# Substitutions in a nanobody against a sigma-70 region 4 protein

The target is an RNA polymerase sigma-70 region 4 domain-containing protein from Alphaproteobacteria.

Target sequence: MEQSASGPEQERNAAIYVAVMDGATFGQLAEKYGISRVRVKKAYAREREKAWEARRRGESSYRDRPFPADV

Starting nanobody, numbered sequentially: QVQLVETGGGSVQAGDSLTLSCAASERLFRYLDLGWYRQVPGKEREPVAALNSVSGRTNYADSVEGRFTISRDNAKNTMYLRMSSLKPEDTAVYYCAASLGSGSSWSYRYWGQGTQVTVSS

Computed backbone of the complex, before any changes:
């Protein structure tokens, strides 16, 4: 348990972000991880903000994931 | 996007064992729900085995239970299907499958290209 804020939580939140970018719903992820839909949405929002900050710093080669397309 | 590559297919005799591997290109591999499917030409693709990313729980088709084992190695980003006591009826193209976001019904979003397994009597 030794990464800075919470290694497993940080990895889960990154997985949530990638899953949403791939079309998963907040409800599906809430069920999968056993947390509330609100907490999933907050995790996605924070990870999206981090991705935006990385793009502004010119780190586009890092895990470049487009925003999810509509159907 | 998650890329999946199967290896280990081939031709064997009835009663033999064979292990399939599925390498993934995703650093969040341990969060993937994982599965193996197979398809005989002219038939629908059918589930063979599944591994839940959170609980580690496994499920098998009745026709393979007791003979096949799904497993994973998170350090190598690789899933396995160990097949023993193979029968001619196990002849098929085997596909690995994965999803980060499935919450129900084991719907898989990413699929490999398939590897042929042929079992002769």
């Amino acid at each position: 348990m030794e990464q800075s804020a919470s290694g497993p939580e940080q990895e889960r939140n990154a997985a949530i972000y990638v899953a949403v970018m791939d079309g998963a719903t907040f409800g599906q992820l809430a069920e999968k991880y056993g947390i509330s839909r609100v907490r999933v949405k907050k995790a996605y929002a924070r990870e999206r903000e981090k991705a935006w900050e990385a793009r502004r710093r010119g780190e586009s080669s890092y895990r470049d994931r487009p925003f999810p397309a509509d159907v | 996007q998650v890329q999946l590559v199967e290896t280990g297919g081939g031709s064997v005799q009835a009663g033999d064992s064979l292990t399939l591997s599925c390498a993934a290109s995703e650093r969040l591999f341990r969060y993937l729900d994982l599965g193996w499917y197979r398809q005989v030409p002219g038939k629908e693709r059918e589930p063979v085995a599944a591994l839940n990313s959170v609980s580690g729980r496994t499920n098998y088709a009745d026709s393979v239970e007791g003979r096949f084992t799904i497993s994973r190695d998170n350090a190598k980003n690789t899933m396995y299907l160990r097949m023993s006591s193979l029968k001619p009826e196990d002849t098929a193209v085997y596909y690995c499958a994965a999803s980060l976001g499935s919450g129900s019904s084991w719907s898989y979003r990413y699929w490999g290209q398939g590897t042929q397994v042929t079992v002769s009597s």

All structures and binding outcomes below come from a prediction model rather than from measurements.

## 1. Glu26→Arg

Glu26→Arg is predicted to diminish binding. In the parent, here the starting nanobody, Glu26 of CDR1 forms a salt bridge with Arg63 in a target loop. The mutant has no reliable docked structure, plausibly because reversing the charge turns attraction into repulsion. Glu26 stays.

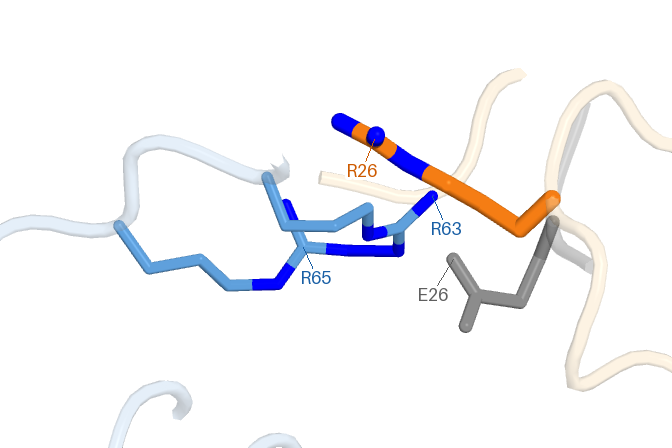
Glu26→Arg overlaid on the parent's pose near target Arg63 and Arg65, with the old side chain gray, the new one orange and target residues blue. Dashes in these pictures mark polar contacts in a single prediction; the description keeps to bonds found in a majority of the models.

## 2. Gly101→Val

With Gly101→Val, the nanobody is expected to be a stronger binder. Gly101 in CDR3 only grazes target Ala19, Ala24, Gln28, Leu29 and Lys32, whereas valine rests against Ala24 and Gln28. Filling this space apparently outweighs two losses in CDR1: Arg30's salt bridge to target Glu11 and Tyr31's hydrogen bond to the backbone of target Arg12. This mutant becomes the parent.

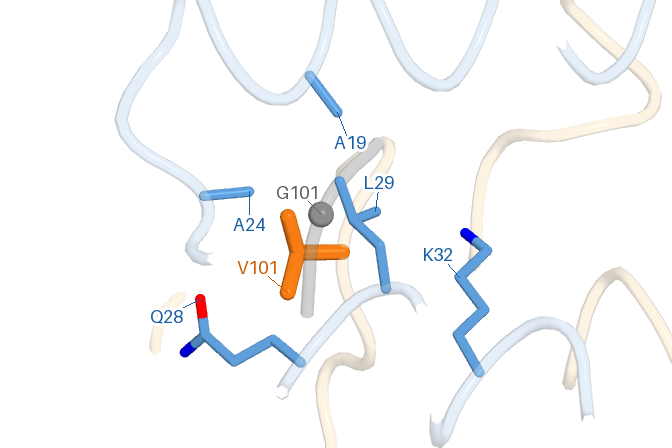
Gly101→Val among target Ala19, Ala24, Gln28, Leu29 and Lys32.

## 3. Asp33→Glu/Ser99→Tyr

Asp33→Glu/Ser99→Tyr underperforms badly in silico. The parent's Asp33 in CDR1 makes a salt bridge with target Lys32, which Ser99 in CDR3 just brushes. The mutant cannot be placed with confidence. A longer acid may misalign the bridge, or tyrosine may crowd the lysine; the two effects cannot be separated. Both substitutions are dropped.

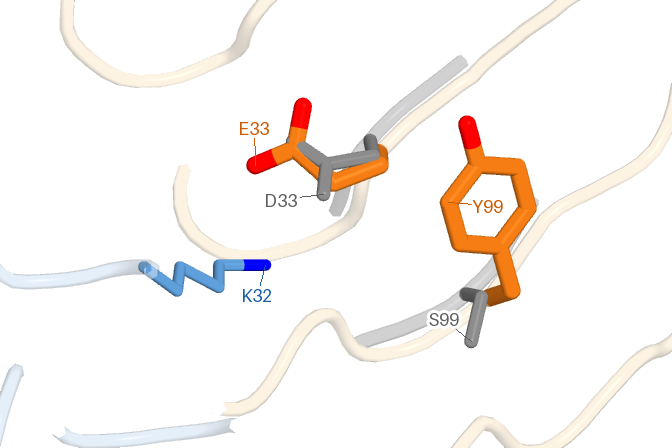
Asp33→Glu/Ser99→Tyr overlaid on the parent's pose beside target Lys32.

## 4. Leu100→Val

Leu100→Val is predicted to diminish binding sharply. Leu100 in CDR3 lies against Val18 and Ala19 on a target helix, and its backbone hydrogen-bonds to target Lys32. No dependable complex emerges with valine, which is also hydrophobic but probably too short to cover this patch. The parent stands.

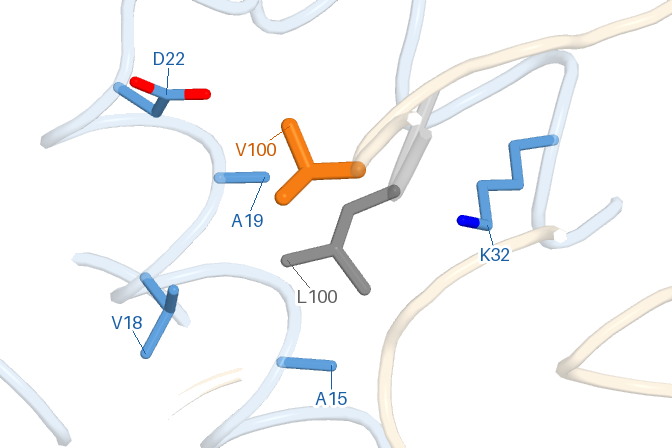
Leu100→Val near target Ala15, Val18, Ala19, Asp22 and Lys32.

## 5. Leu28→Ile/Tyr31→Phe

The CDR1 pair Leu28→Ile/Tyr31→Phe performs about as well as the parent in silico. Isoleucine keeps leucine's contacts with target Ala14 and Ala15 and adds Val18. Phenylalanine, lacking a hydroxyl, gives up the hydrogen bond to the backbone of target Pro8. It still nestles among Glu11, Arg12, Ala15 and Tyr33 and keeps its backbone bond to Lys32, suggesting that the ring matters more than the hydroxyl.

Elsewhere, Arg30 regains its bridge to target Glu11, while Leu100 loses its bond to target Lys32 and Val101 leaves target Ala24. Gains and losses seem to cancel, and the parent is kept.

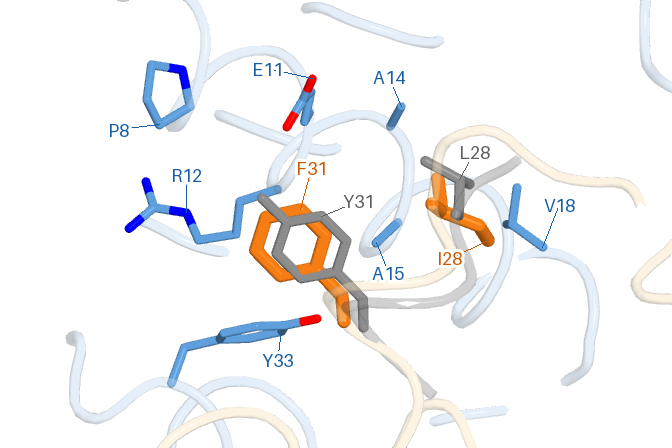
Leu28→Ile/Tyr31→Phe with target Pro8, Glu11, Arg12, Ala14, Ala15, Val18 and Tyr33.

## 6. Gly103→Ala/Arg109→Lys

Gly103→Ala/Arg109→Lys, both in CDR3, is predicted to boost binding. The parent's Arg109 merely leans on target Asp22, while lysine forms a salt bridge with it and a hydrogen bond to its backbone. Position 103 makes no lasting target contact with either residue. The new charge pair is the likelier explanation, although alanine could help by stiffening the loop.

Binder Ser102 also comes to rest on target Lys32, while Tyr31 and Leu100 lose their hydrogen bonds to target Pro8 and Lys32, respectively. Both substitutions pass into the new parent.

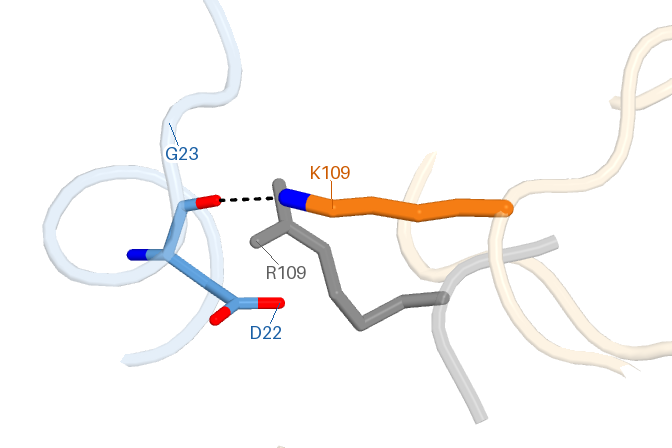
Arg109→Lys beside target Asp22 and Gly23.

## 7. Val54→Tyr/Lys109→Asn

The Val54→Tyr/Lys109→Asn mutant is expected to be a much weaker binder. In the parent, Val54 of CDR2 sits against target Lys32 and Tyr33, and Lys109 holds target Asp22. The mutant yields no trustworthy pose. Tyrosine may be too bulky for the valine's place, and neutral asparagine cannot form a salt bridge, so either could be responsible. Neither is kept.

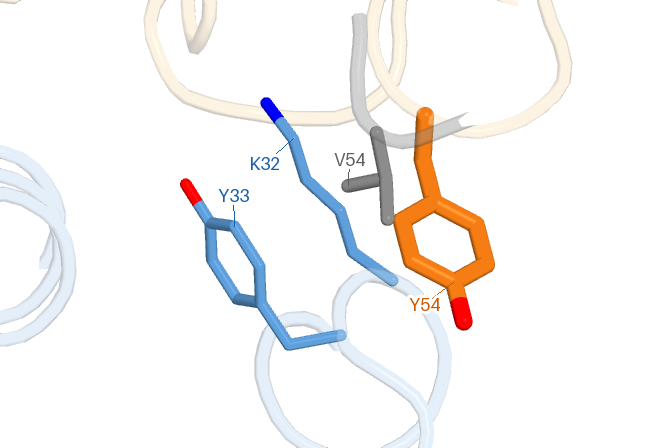
Val54→Tyr next to target Lys32 and Tyr33.

## 8. Val54→Pro

Val54→Pro underperforms in silico. Proline touches target Lys32 and Tyr33 just as valine does, so its own contacts do not explain the drop. Neighboring Ser53 now bonds to Lys32 through backbone instead of through its earlier hydrogen bond, and Tyr31 recovers its bond to target Pro8. Proline's rigid ring may bend CDR2 unfavorably. Valine remains.

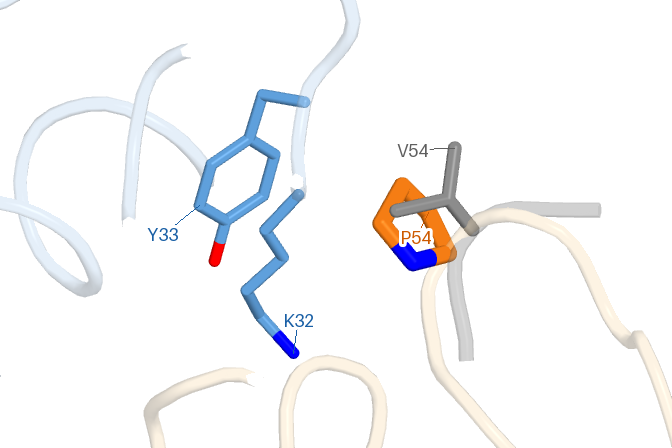
Val54→Pro against target Lys32 and Tyr33.

## 9. Leu32→Asp

A steep fall in binding is predicted for Leu32→Asp. The binder's Leu32 has no consistent target contact and the mutant has no reliable pose, so contacts offer no explanation. Leucine may support CDR1 from within, holding neighboring Tyr31 and Asp33 in place, a role that a charged residue would fill poorly. The substitution is discarded.

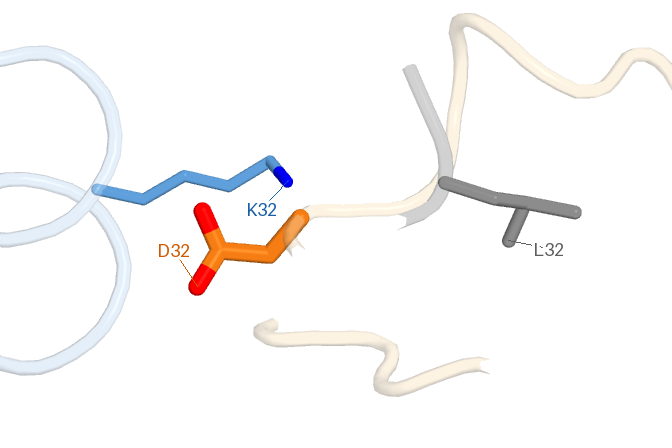
Binder Leu32→Asp overlaid on the parent's pose near target Lys32.

## 10. Val101→Leu

Val101→Leu is expected to give a far weaker binder. Valine fits against target Ala24 and Gln28, but with leucine the model finds no convincing complex. Since valine improves on glycine here, the space seems to take a compact branched side chain and little more. Val101 stays.

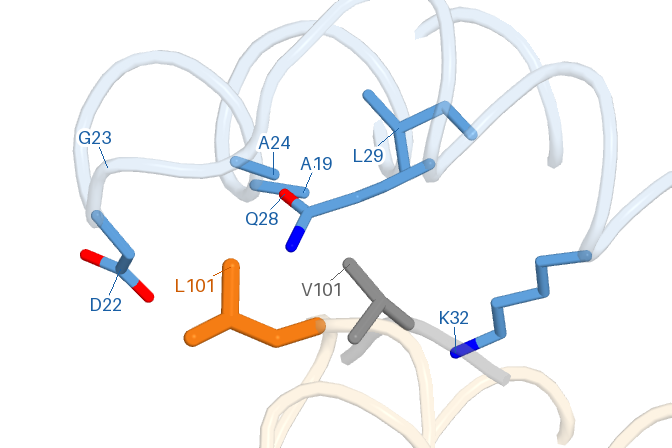
Val101→Leu amid target Ala19, Asp22, Ala24, Gln28, Leu29 and Lys32.

## 11. Arg27→Phe/Val101→Ser

Arg27→Phe/Val101→Ser is predicted to diminish binding. In CDR1, phenylalanine reaches target Tyr62, where arginine had no stable contact. At position 101, serine keeps target Ala24 but loses Gln28. The nanobody shifts on the target, Ser53 and Ser102 lose their contacts with target Lys32, and Lys109's salt bridge to target Asp22 breaks. Either substitution could drive the shift, and the new aromatic contact apparently does not compensate. The parent is unchanged.

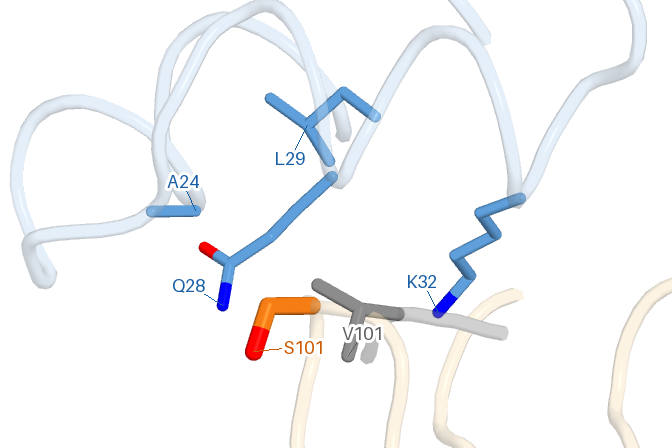
Val101→Ser with target Ala24, Gln28, Leu29 and Lys32.

## 12. Asp33→Tyr

In silico, Asp33→Tyr underperforms by a wide margin. It replaces the binder's salt-bridge partner for target Lys32 with a large neutral ring, and no credible pose results. This single substitution shows that the prediction is sensitive to position 33, though lost charge and added bulk may both contribute. Aspartate is retained.

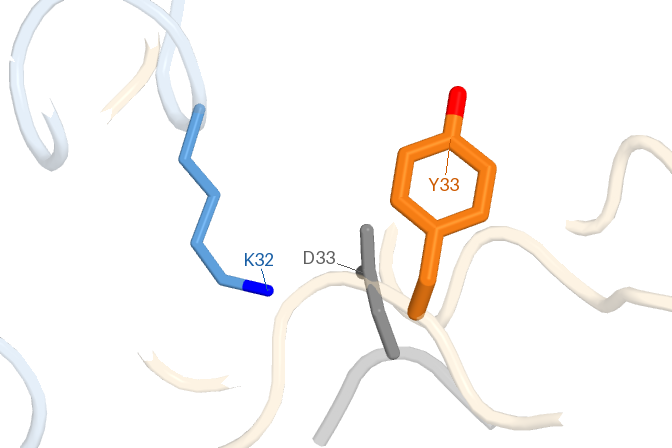
Binder Asp33→Tyr overlaid on the parent's pose beside target Lys32.

## 13. Tyr31→Phe/Asp33→Asn

Tyr31→Phe/Asp33→Asn is predicted to diminish binding greatly. The parent's Tyr31 lies among target Glu11, Arg12, Ala15 and Tyr33, and its Asp33 pairs with target Lys32. The mutant's placement is uncertain. Because phenylalanine preserved the ring contacts in mutant 5, suspicion falls on asparagine, which has aspartate's size without its charge. The pair is set aside.

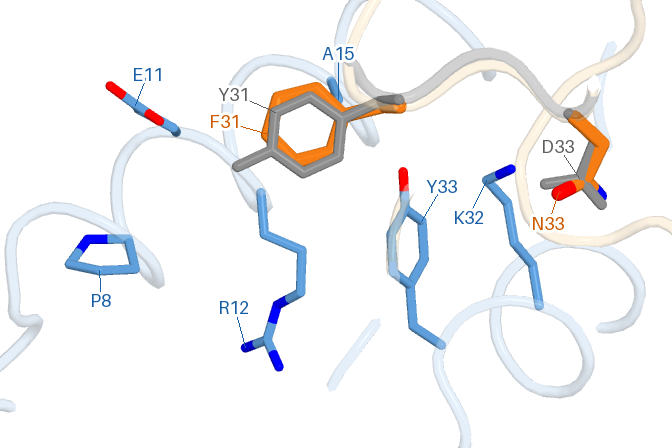
Tyr31→Phe/Asp33→Asn overlaid on the parent's pose, with target Pro8, Glu11, Arg12, Ala15, Lys32 and Tyr33.

## 14. Tyr31→Phe/Ser53→Tyr

Tyr31→Phe/Ser53→Tyr is also expected to be a much weaker binder. Ser53 in CDR2 hydrogen-bonds to target Lys32 in the parent, while the mutant does not dock reliably. Phe31 was tolerated earlier, albeit in another parent, so the more probable cause is a bulky tyrosine at the closely surrounded lysine. The parent carries on.

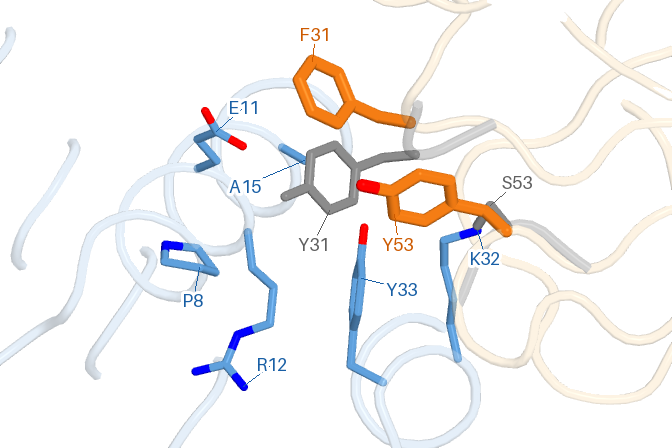
Tyr31→Phe/Ser53→Tyr overlaid on the parent's pose, with target Pro8, Glu11, Arg12, Ala15, Lys32 and Tyr33.

## 15. Leu100→Phe/Tyr110→Arg

The CDR3 pair Leu100→Phe/Tyr110→Arg underperforms heavily in silico. In this parent, Leu100 touches target Ala19 and Tyr110 hydrogen-bonds to target Asp22. The mutant has no well-defined pose. Arginine might seem suited to an aspartate, but it removes tyrosine's bonding geometry and adds a positive charge next to Lys109. Phenylalanine may also fit poorly, and this mutant cannot distinguish the two. Neither is adopted.

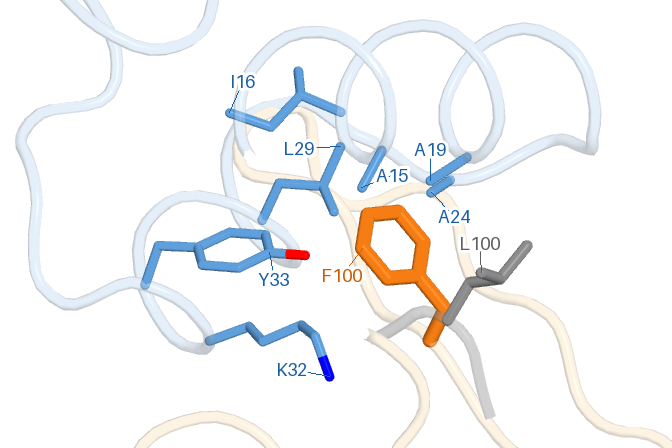
Leu100→Phe overlaid on the parent's pose, near target Ala15, Ala19, Leu29, Lys32 and Tyr33.

## 16. Leu100→Trp

Leu100→Trp is predicted to boost binding substantially. Where leucine reaches only target Ala19, tryptophan spreads across Val18, Ala19 and Asp22, and the backbone hydrogen bond to target Lys32 returns. Binder Leu28 loses contact with Val18. The broad indole ring probably covers this largely nonpolar helix face more fully, which fits the poor showing of valine and suggests that bulk at position 100 was not the problem in mutant 15. Trp100 is carried forward.

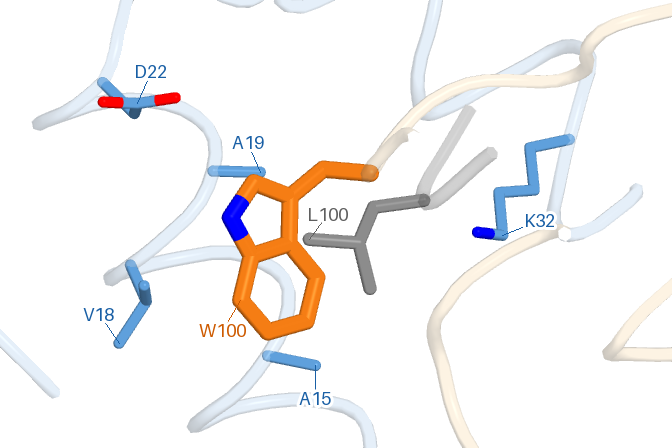
Leu100→Trp with target Ala15, Val18, Ala19, Asp22 and Lys32.

## The resulting design

The best design is mutant 16, which carries Leu100→Trp/Gly101→Val/Gly103→Ala/Arg109→Lys, all in CDR3. It is expected to be a far stronger binder than the starting nanobody, although its modelled interface is only moderately confident.

Final sequence: QVQLVETGGGSVQAGDSLTLSCAASERLFRYLDLGWYRQVPGKEREPVAALNSVSGRTNYADSVEGRFTISRDNAKNTMYLRMSSLKPEDTAVYYCAASWVSASSWSYKYWGQGTQVTVSS

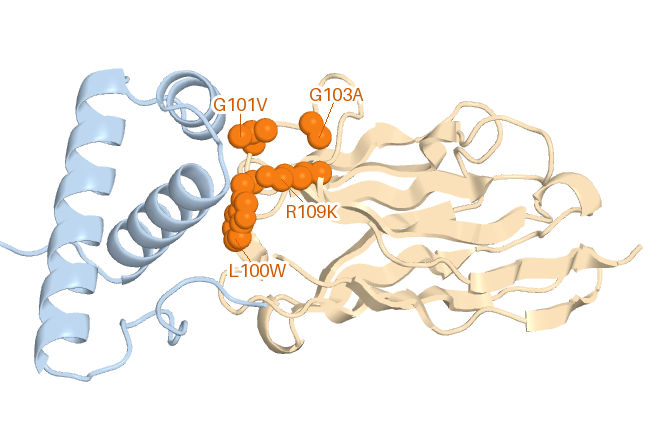
The whole final complex, with the target pale blue, the binder pale orange and the side chains that differ from the start as orange spheres.

## What this target wants from a binder

The predictions favor a close-fitting set of partners around target Lys32: Asp33 for a salt bridge, small Ser53 for a hydrogen bond, Val54 alongside, and backbone bonds from positions 31 and 100. Along the target helix from Glu11 to Asp22, they favor an aromatic ring at 31, a branched hydrophobic residue at 28 and, above all, tryptophan at 100. Position 101, beside target Gln28, does best with compact valine. Target Asp22 is well served by Lys109 and Tyr110, and target Arg63 by an acid at 26.

The predictions argue against reversing the charge at 26, replacing Asp33, shrinking 100, lengthening 101, placing proline at 54, or putting an acid in place of Leu32, even though that leucine makes no regular target contact. Bulky rings at 53, 54 and 99 also look risky, though each was tried only alongside another substitution.